# Reshaping a nanobody against a Corallococcus DUF5666 protein

The target is a DUF5666 domain-containing protein from Corallococcus, possibly just one domain of it: MVDAIYTGMVYSVSSKEVVISDKGTHLPLEIGAGTRVLRDGKAISVTQLKEGEKVRAVVNLVGKSHTREIAVLTGAKARRAAGLR

The starting binder is a nanobody: QVQLQESGGGLVQAGGSLRLSCAASGSTSSIFFTGWYRQAPGKEREFVAGITSLGKTEYADSVKGRFTISRDNAKNTVYLQMNSLKPEDTAVYYCAVILRGTLFVRLDDESDYAYWGQGTQVTVSS

Predicted starting complex, target first:
Amino acid sequence: MVDAIYTGMVYSVSSKEVVISDKGTHLPLEIGAGTRVLRDGKAISVTQLKEGEKVRAVVNLVGKSHTREIAVLTGAKARRAAGLR
Amino acid sequence: QVQLQESGGGLVQAGGSLRLSCAASGSTSSIFFTGWYRQAPGKEREFVAGITSLGKTEYADSVKGRFTISRDNAKNTVYLQMNSLKPEDTAVYYCAVILRGTLFVRLDDESDYAYWGQGTQVTVSS
Repeated sequence: MVDAIYTGMVYSVSSKEVVISDKGTHLPLEIGAGTRVLRDGKAISVTQLKEGEKVRAVVNLVGKSHTREIAVLTGAKARRAAGLR
Repeated sequence: QVQLQESGGGLVQAGGSLRLSCAASGSTSSIFFTGWYRQAPGKEREFVAGITSLGKTEYADSVKGRFTISRDNAKNTVYLQMNSLKPEDTAVYYCAVILRGTLFVRLDDESDYAYWGQGTQVTVSS
């Protein structure tokens, strides 16, 4: 199985979809029953994500893509992963 | 399998207003983003404004504060309210859609749009 890791800022959020953006590119990610959303290592509801938060998404690319995890990045991790500035 | 029809274009004096409509039919649940582009004579087609199926809006710098995009989900229609029109807004305006399932999209890249309307002329006289 092939997973891809993407980082970016939350562009929009709903219970079924999170769009992240990075340098003008948008990545619409479908949220399913198996998708984990994490902040500080703890599971949160997808609707607790806020626009502008920096995140790392793990997306499985076998067949139709689906999102395994979206984790909020904070502090130094957010700066390095998002490539701020 | 999405059809788009623009309407609402016409001739208007500088400082005036028009509201454009983009009515979608067919597989409308597959739409991720609806955008408006415009093309003036002798110029490249440029992004004007757009809206996601969830209501997130984007505007070109040249129209911010003057144009407002909105949607009516019951009618599968996106509206572009254009206020304080200037002669440089004169163009053919096109609506276009990006479908769900595209992994990476650029909202200002024409090649990411799967379906386009036929266009509606907007002419702003001084």

The site includes the target's strand residues Tyr6, Tyr11, Glu17, Val19 and Thr25 through Pro28, along with loop residues Lys23, Gly24, Glu51, Leu61 and Ser65. Numbering runs sequentially along each chain, not by an antibody scheme.

All structures and outcomes here are computed, and none comes from an assay. Each mutant is compared with the template, the best design so far. The first template has no reliable pose, so its contacts are unknown.

## Aspartate in place of Lys56

In your opinion, does this charge reversal in the binder's CDR2 push predicted affinity up or down?

Down. The mutant has no dependable pose either, leaving the cause open.

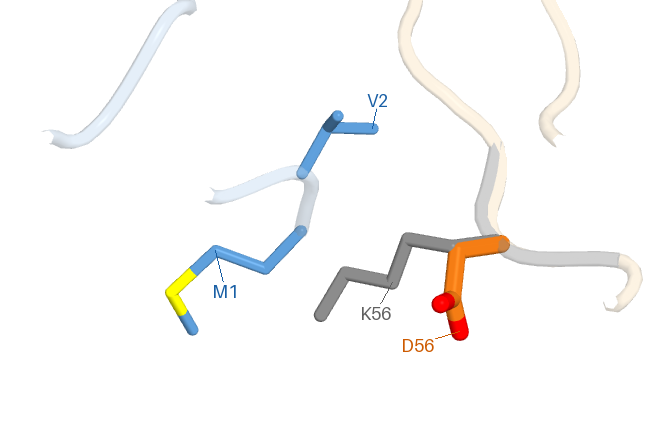
Aspartate in place of Lys56 near target Met1 and Val2, with the old binder laid onto the new pose (old side chain gray, new orange, target blue). In every panel, a dashed line is a polar contact in that particular model; the description keeps to bonds found in a majority of the models.

## Tyrosine in place of Phe32, aspartate in place of Glu58

CDR1 gains a hydroxyl and a CDR2 acid shortens. Is it true that mutant and template are predicted to bind about equally?

No, the mutant fares worse. Its placement stays uncertain, and neither swap can be singled out.

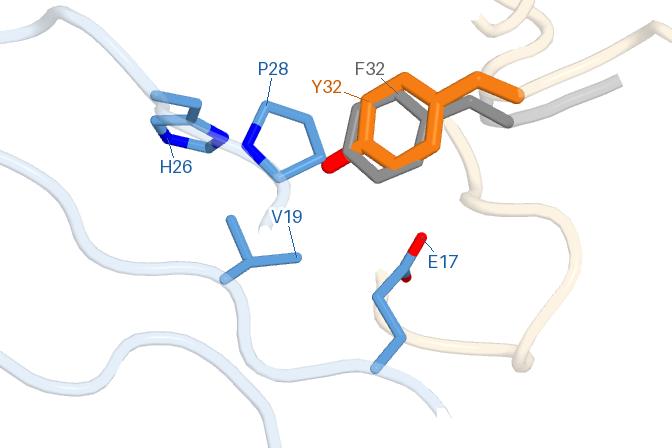
Tyrosine in place of Phe32, with target Glu17, Val19, His26 and Pro28.

## Serine in place of Lys56, proline in place of Val105

Does removing a CDR2 charge while stiffening CDR3 reduce predicted binding?

Yes, it does. Proline lacks a backbone hydrogen-bond donor, but no trustworthy pose shows whether that matters.

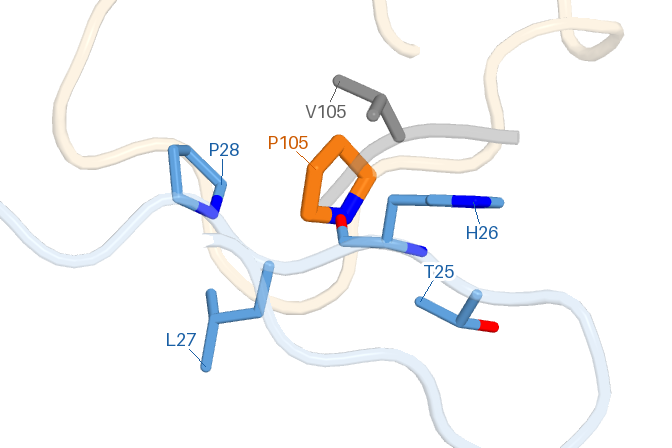
Proline in place of Val105, with target Thr25 through Pro28.

## Leucine in place of Phe32, aspartate in place of Glu58, lysine in place of Arg100, glycine in place of Leu103

Side chains shrink in all three binding loops. Would you call the predicted result gain, loss or neutral?

Loss. The mutant remains unplaced, so no contact explains it.

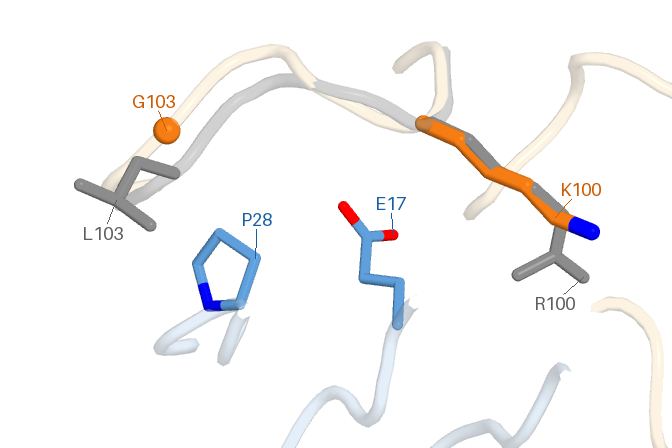
Glycine in place of Leu103 and lysine in place of Arg100 near target Glu17 and Pro28, with the old binder laid onto the new pose.

## Serine in place of Thr52, asparagine in place of Leu54, glutamine in place of Phe104, serine in place of Arg106

True or false: these polar replacements in CDR2 and CDR3 make a weaker predicted binder?

True. Lost hydrophobic surface may contribute, though again no clear pose emerges.

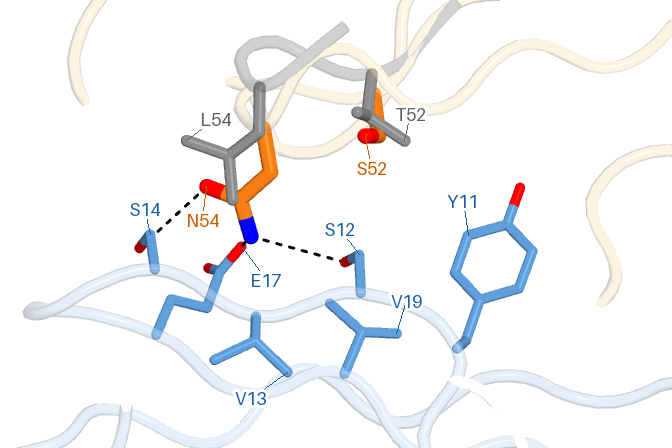
Asparagine in place of Leu54 and serine in place of Thr52, with target Tyr11, Ser12, Glu17 and Val19.

## Isoleucine in place of Thr102

Say we make this CDR3 residue nonpolar. Gain, loss or no real change in predicted binding?

Gain, and the mutant becomes the template. A credible pose appears, although Ile102 only grazes the target's Pro28. It may act by shaping the loop.

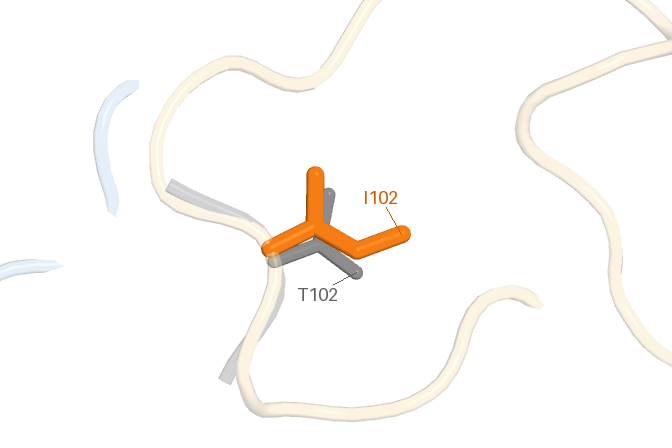
Isoleucine in place of Thr102, with no target residue close enough to draw.

## Serine in place of Phe32, leucine in place of Thr52

The binder's Phe32 rests on target Val19 and Pro28, and its Thr52 on Tyr11. Which way do you think these swaps push predicted affinity?

Up, and both carry forward. Ser32 makes no lasting contact, but Leu52 reaches target His26 as well as Tyr11. The binder's Phe33 takes over Pro28, and its Ser53 hydrogen-bonds to Glu17. Some packing elsewhere disappears, suggesting a reseated interface for which neither swap alone can be credited.

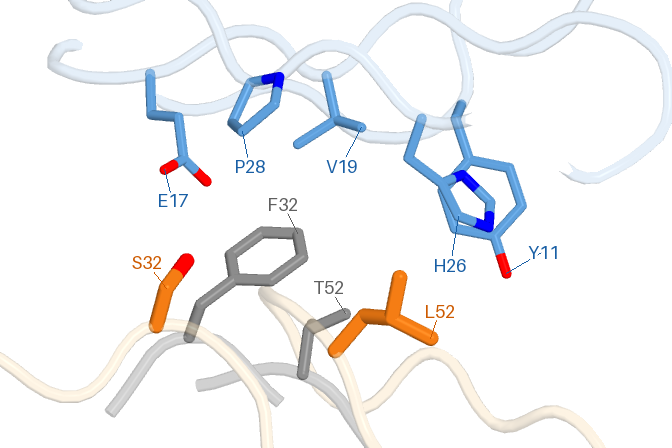
Leucine in place of Thr52 and serine in place of Phe32, with target Tyr11, Val19, His26 and Pro28.

## Tryptophan in place of Leu103

Leu103 in CDR3 lies against the target's Leu27. Suppose someone claims that tryptophan leaves predicted binding about equal. True or false?

False; the mutant is far worse. Trp103 spreads over target Tyr6, Leu27, Val59, Leu61 and Ser65, while the binder's Lys56 moves from Ser12 to Glu51 and its Phe104 leaves Arg85. The broader packing looks attractive and does not explain the drop.

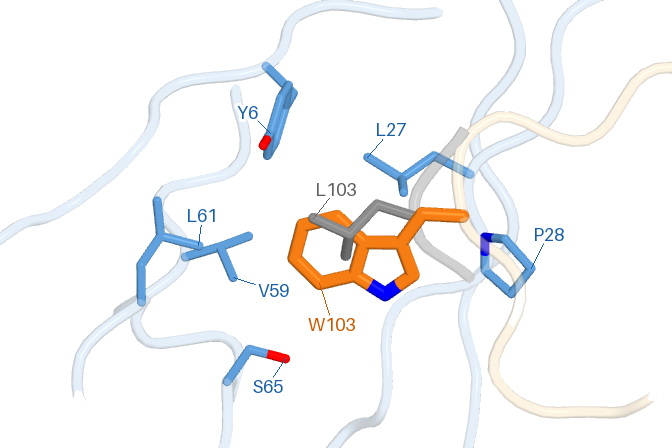
Tryptophan in place of Leu103, with target Tyr6, Leu27, Val59, Leu61 and Ser65.

## Tryptophan in place of Val105

Val105 forms a backbone-to-backbone hydrogen bond with the target's His26. Does tryptophan reduce predicted binding?

Yes. Trp105 keeps that bond, adds another and packs against His26. However, the binder's Leu52 loses His26, Phe33 loses Pro28 and Ser53 loses Glu17, so the large ring may displace useful contacts in this template.

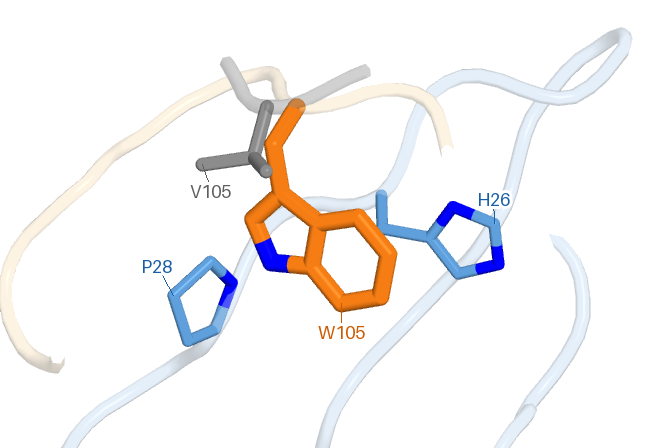
Tryptophan in place of Val105, with target His26 and Pro28.

## Lysine in place of Glu58

Glu58 in CDR2 hydrogen-bonds to target Tyr11 and His26. How would you class lysine's predicted effect: gain, loss or neutral?

A large loss, with no reliable pose left. Lysine cannot accept hydrogen bonds as a carboxylate does, which probably removes an anchor.

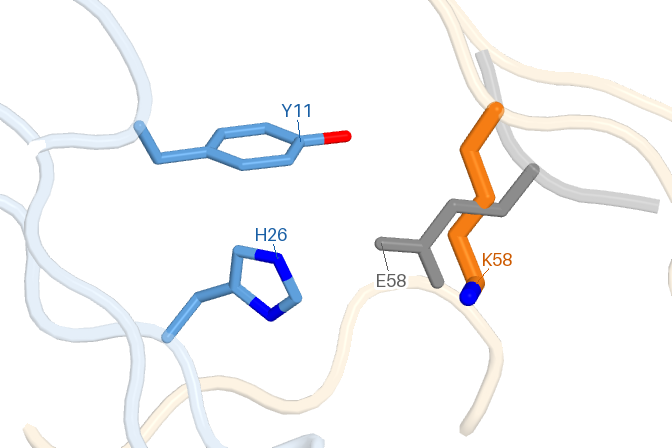
Lysine in place of Glu58, with target Tyr11 and His26.

## Isoleucine in place of Val105

Val105 still bonds to the backbone of target His26. True or false: one extra carbon weakens predicted binding?

True, and severely. The pose becomes uncertain, and the known contacts do not explain why so small a swap costs so much.

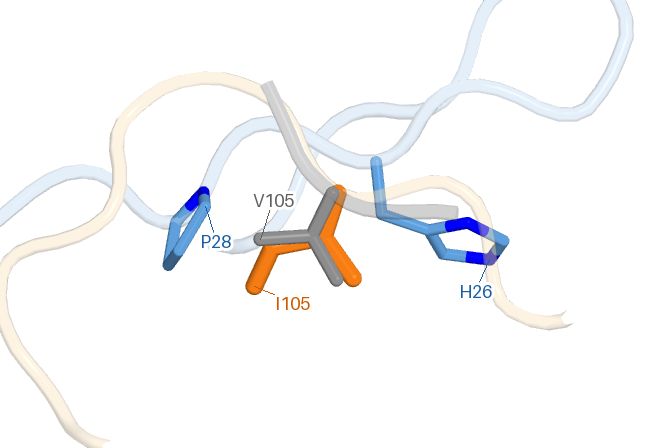
Isoleucine in place of Val105, with target His26 and Pro28.

## Serine in place of Arg106

Arg106 in CDR3 lies along target Gly24 and Thr25, hydrogen-bonding to Thr25 and the Lys23 backbone. Say we engineer in serine. Is a gain, a loss or no real change predicted?

A large loss, and the binder no longer settles convincingly. Serine is probably too short to reach along this target loop.

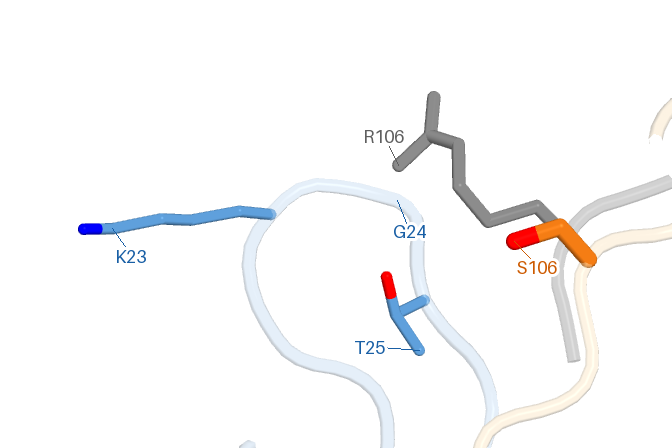
Serine in place of Arg106, with target Lys23, Gly24 and Thr25.

## Threonine in place of Leu52, tryptophan in place of both Leu103 and Val105, serine in place of Asp112

Leu52 touches target Tyr11 and His26, Leu103 touches Leu27, and Val105 bonds to the His26 backbone. Asp112 in CDR3 has no steady partner. Would you expect predicted affinity to go up or down?

Up, and all four swaps enter the template. Trp103 covers target Leu27, Pro28, Val59, Leu61 and Ser65. Trp105 packs on Tyr11 and His26 and hydrogen-bonds to the latter. The binder's Phe104 adds a backbone bond to His26, Thr52 keeps only Tyr11, and Ser112 stays free.

Each tryptophan alone lowered predicted binding, so context matters. Perhaps the smaller Thr52 leaves room for Trp105, but no mutant isolates that effect.

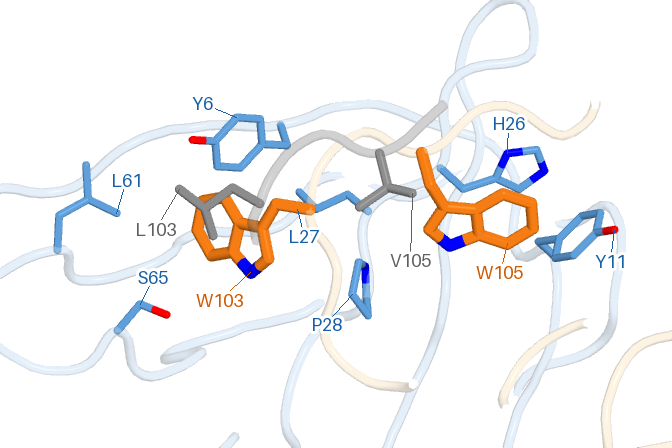
Tryptophan in place of both Leu103 and Val105, with target Tyr11, His26, Leu27, Pro28, Leu61 and Ser65.

## Histidine in place of Phe104

Phe104 packs against target Tyr6, Thr25 and Leu27 and bonds to the His26 backbone. Is it true that histidine gives about the same predicted binding?

No, it is far worse. His104 keeps those contacts except Tyr6, while neighboring Trp103 trades Leu61 and Ser65 for Leu29. A smaller, more polar ring likely fits this hydrophobic patch poorly.

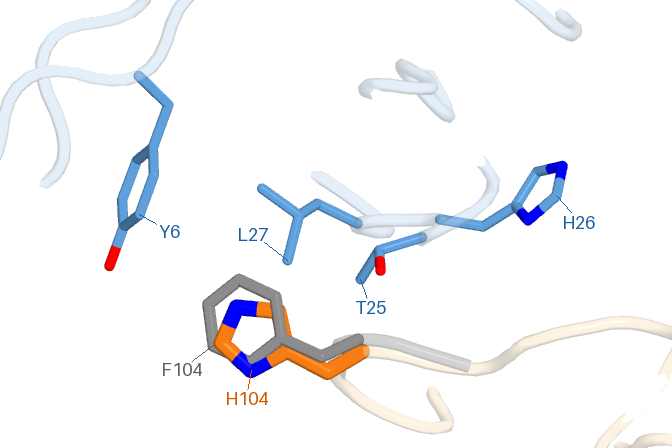
Histidine in place of Phe104, with target Tyr6, Thr25, His26 and Leu27.

## Lysine in place of Gly101

Gly101 in CDR3 just brushes target Glu17 and Pro28. Does lysine reduce predicted binding?

Yes, greatly. Lys101 finds no stable partner, not even Glu17, while the binder's Trp103 loses Pro28 and Trp105 loses Tyr11. The loop may need glycine's small size or backbone freedom.

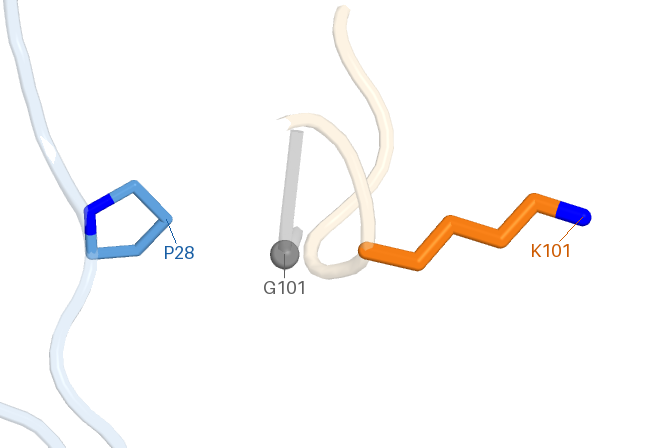
Lysine in place of Gly101, with target Pro28.

## Glutamine in place of Ile102

Ile102 lightly contacts target His26 and Pro28. Would you predict gain, loss or a neutral result?

Loss. Gln102 still skims Pro28, but the binder's Trp103 comes off it. Isoleucine has now outperformed two polar residues here, suggesting that a nonpolar side chain supports the loop.

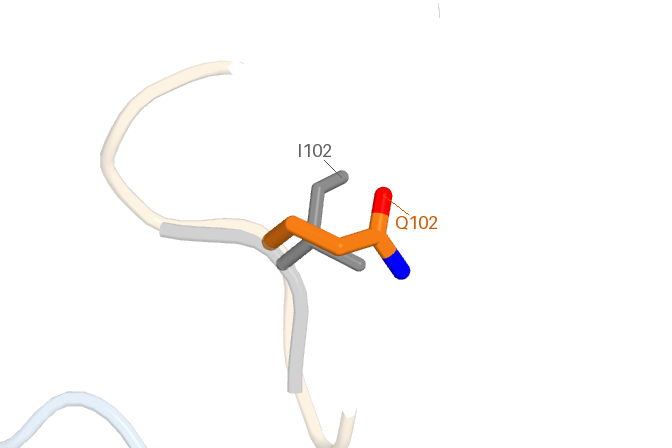
Glutamine in place of Ile102, with no target residue close enough to draw.

## Serine in place of Lys56, tyrosine in place of Trp105

Lys56 forms a salt bridge with target Glu51 and leans on Tyr11. Trp105 packs on Tyr11 and His26 and hydrogen-bonds to His26. True or false: this pair weakens predicted binding?

True, by a wide margin, and no dependable pose survives. The missing charge, the smaller ring or both could be responsible.

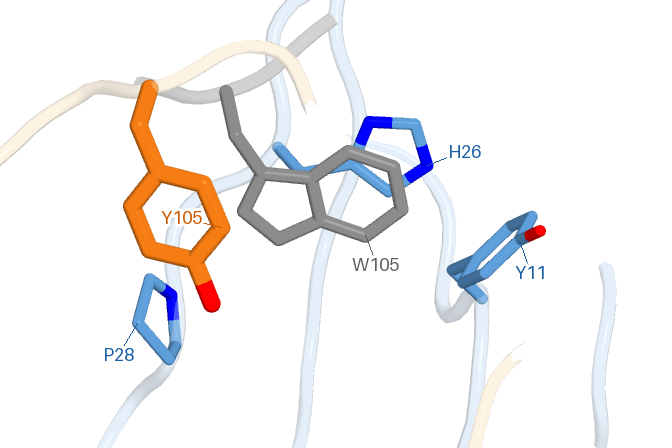
Tyrosine in place of Trp105, with target Tyr11, His26 and Pro28.

## Phenylalanine in place of Ser32

Ser32 has no steady target contact. Say we restore the original phenylalanine. Gain, loss or no real change in predicted binding?

Gain, and the swap is kept. Phe32 packs against target Tyr11 and Val19, probably covering a nonpolar surface beyond serine's reach.

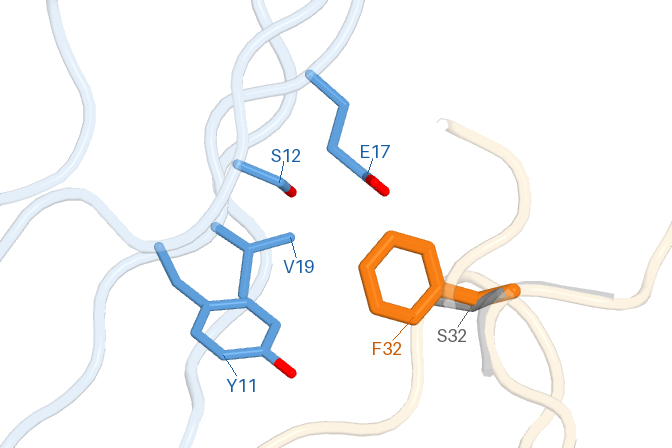
Phenylalanine in place of Ser32, with target Tyr11, Ser12, Glu17 and Val19.

## What this target wants

That last mutant is the best overall: QVQLQESGGGLVQAGGSLRLSCAASGSTSSIFFTGWYRQAPGKEREFVAGITSLGKTEYADSVKGRFTISRDNAKNTVYLQMNSLKPEDTAVYYCAVILRGIWFWRLDDESSYAYWGQGTQVTVSS

It has a confidently modelled interface and far better predicted binding than the start. Its net swaps are isoleucine in place of Thr102, tryptophan in place of both Leu103 and Val105, and serine in place of Asp112.

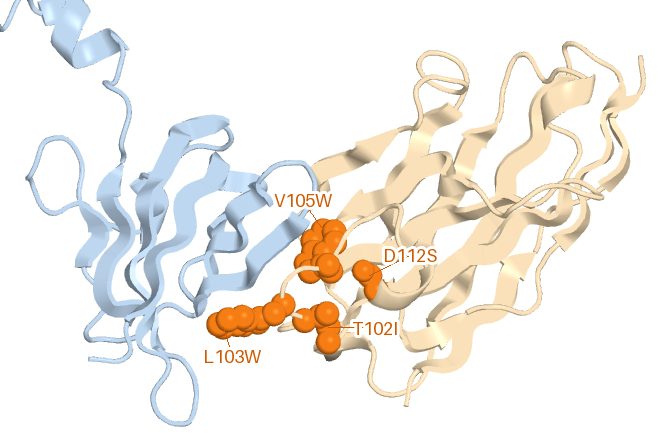
The whole final complex, with the target pale blue, the binder pale orange and side chains that differ from the start as orange spheres.

The predictions favor an aromatic CDR3 whose backbone pairs with target His26 at binder positions 104 and 105. Trp103 covers the Leu27 and Leu61 patch, Phe104 reaches Tyr6, and Trp105 meets Tyr11 and His26. The tryptophans are favored only within the combination that includes Thr52 and Ser112. Beside them, the loop prefers glycine at 101 and nonpolar isoleucine at 102.

Around this core, the predictions favor the binder's Phe32 over target Tyr11 and Val19, Glu58 hydrogen-bonding to Tyr11, and a long Arg106 along Lys23 through Thr25. The binder's Lys56 and Arg100 pair with Glu51 and Glu17, though neither is tested alone in a reliable pose.

The swaps they disfavor include reversing the charge at 58, shortening 106, enlarging 101, putting polar residues at 102 or 104, and adding either tryptophan on its own.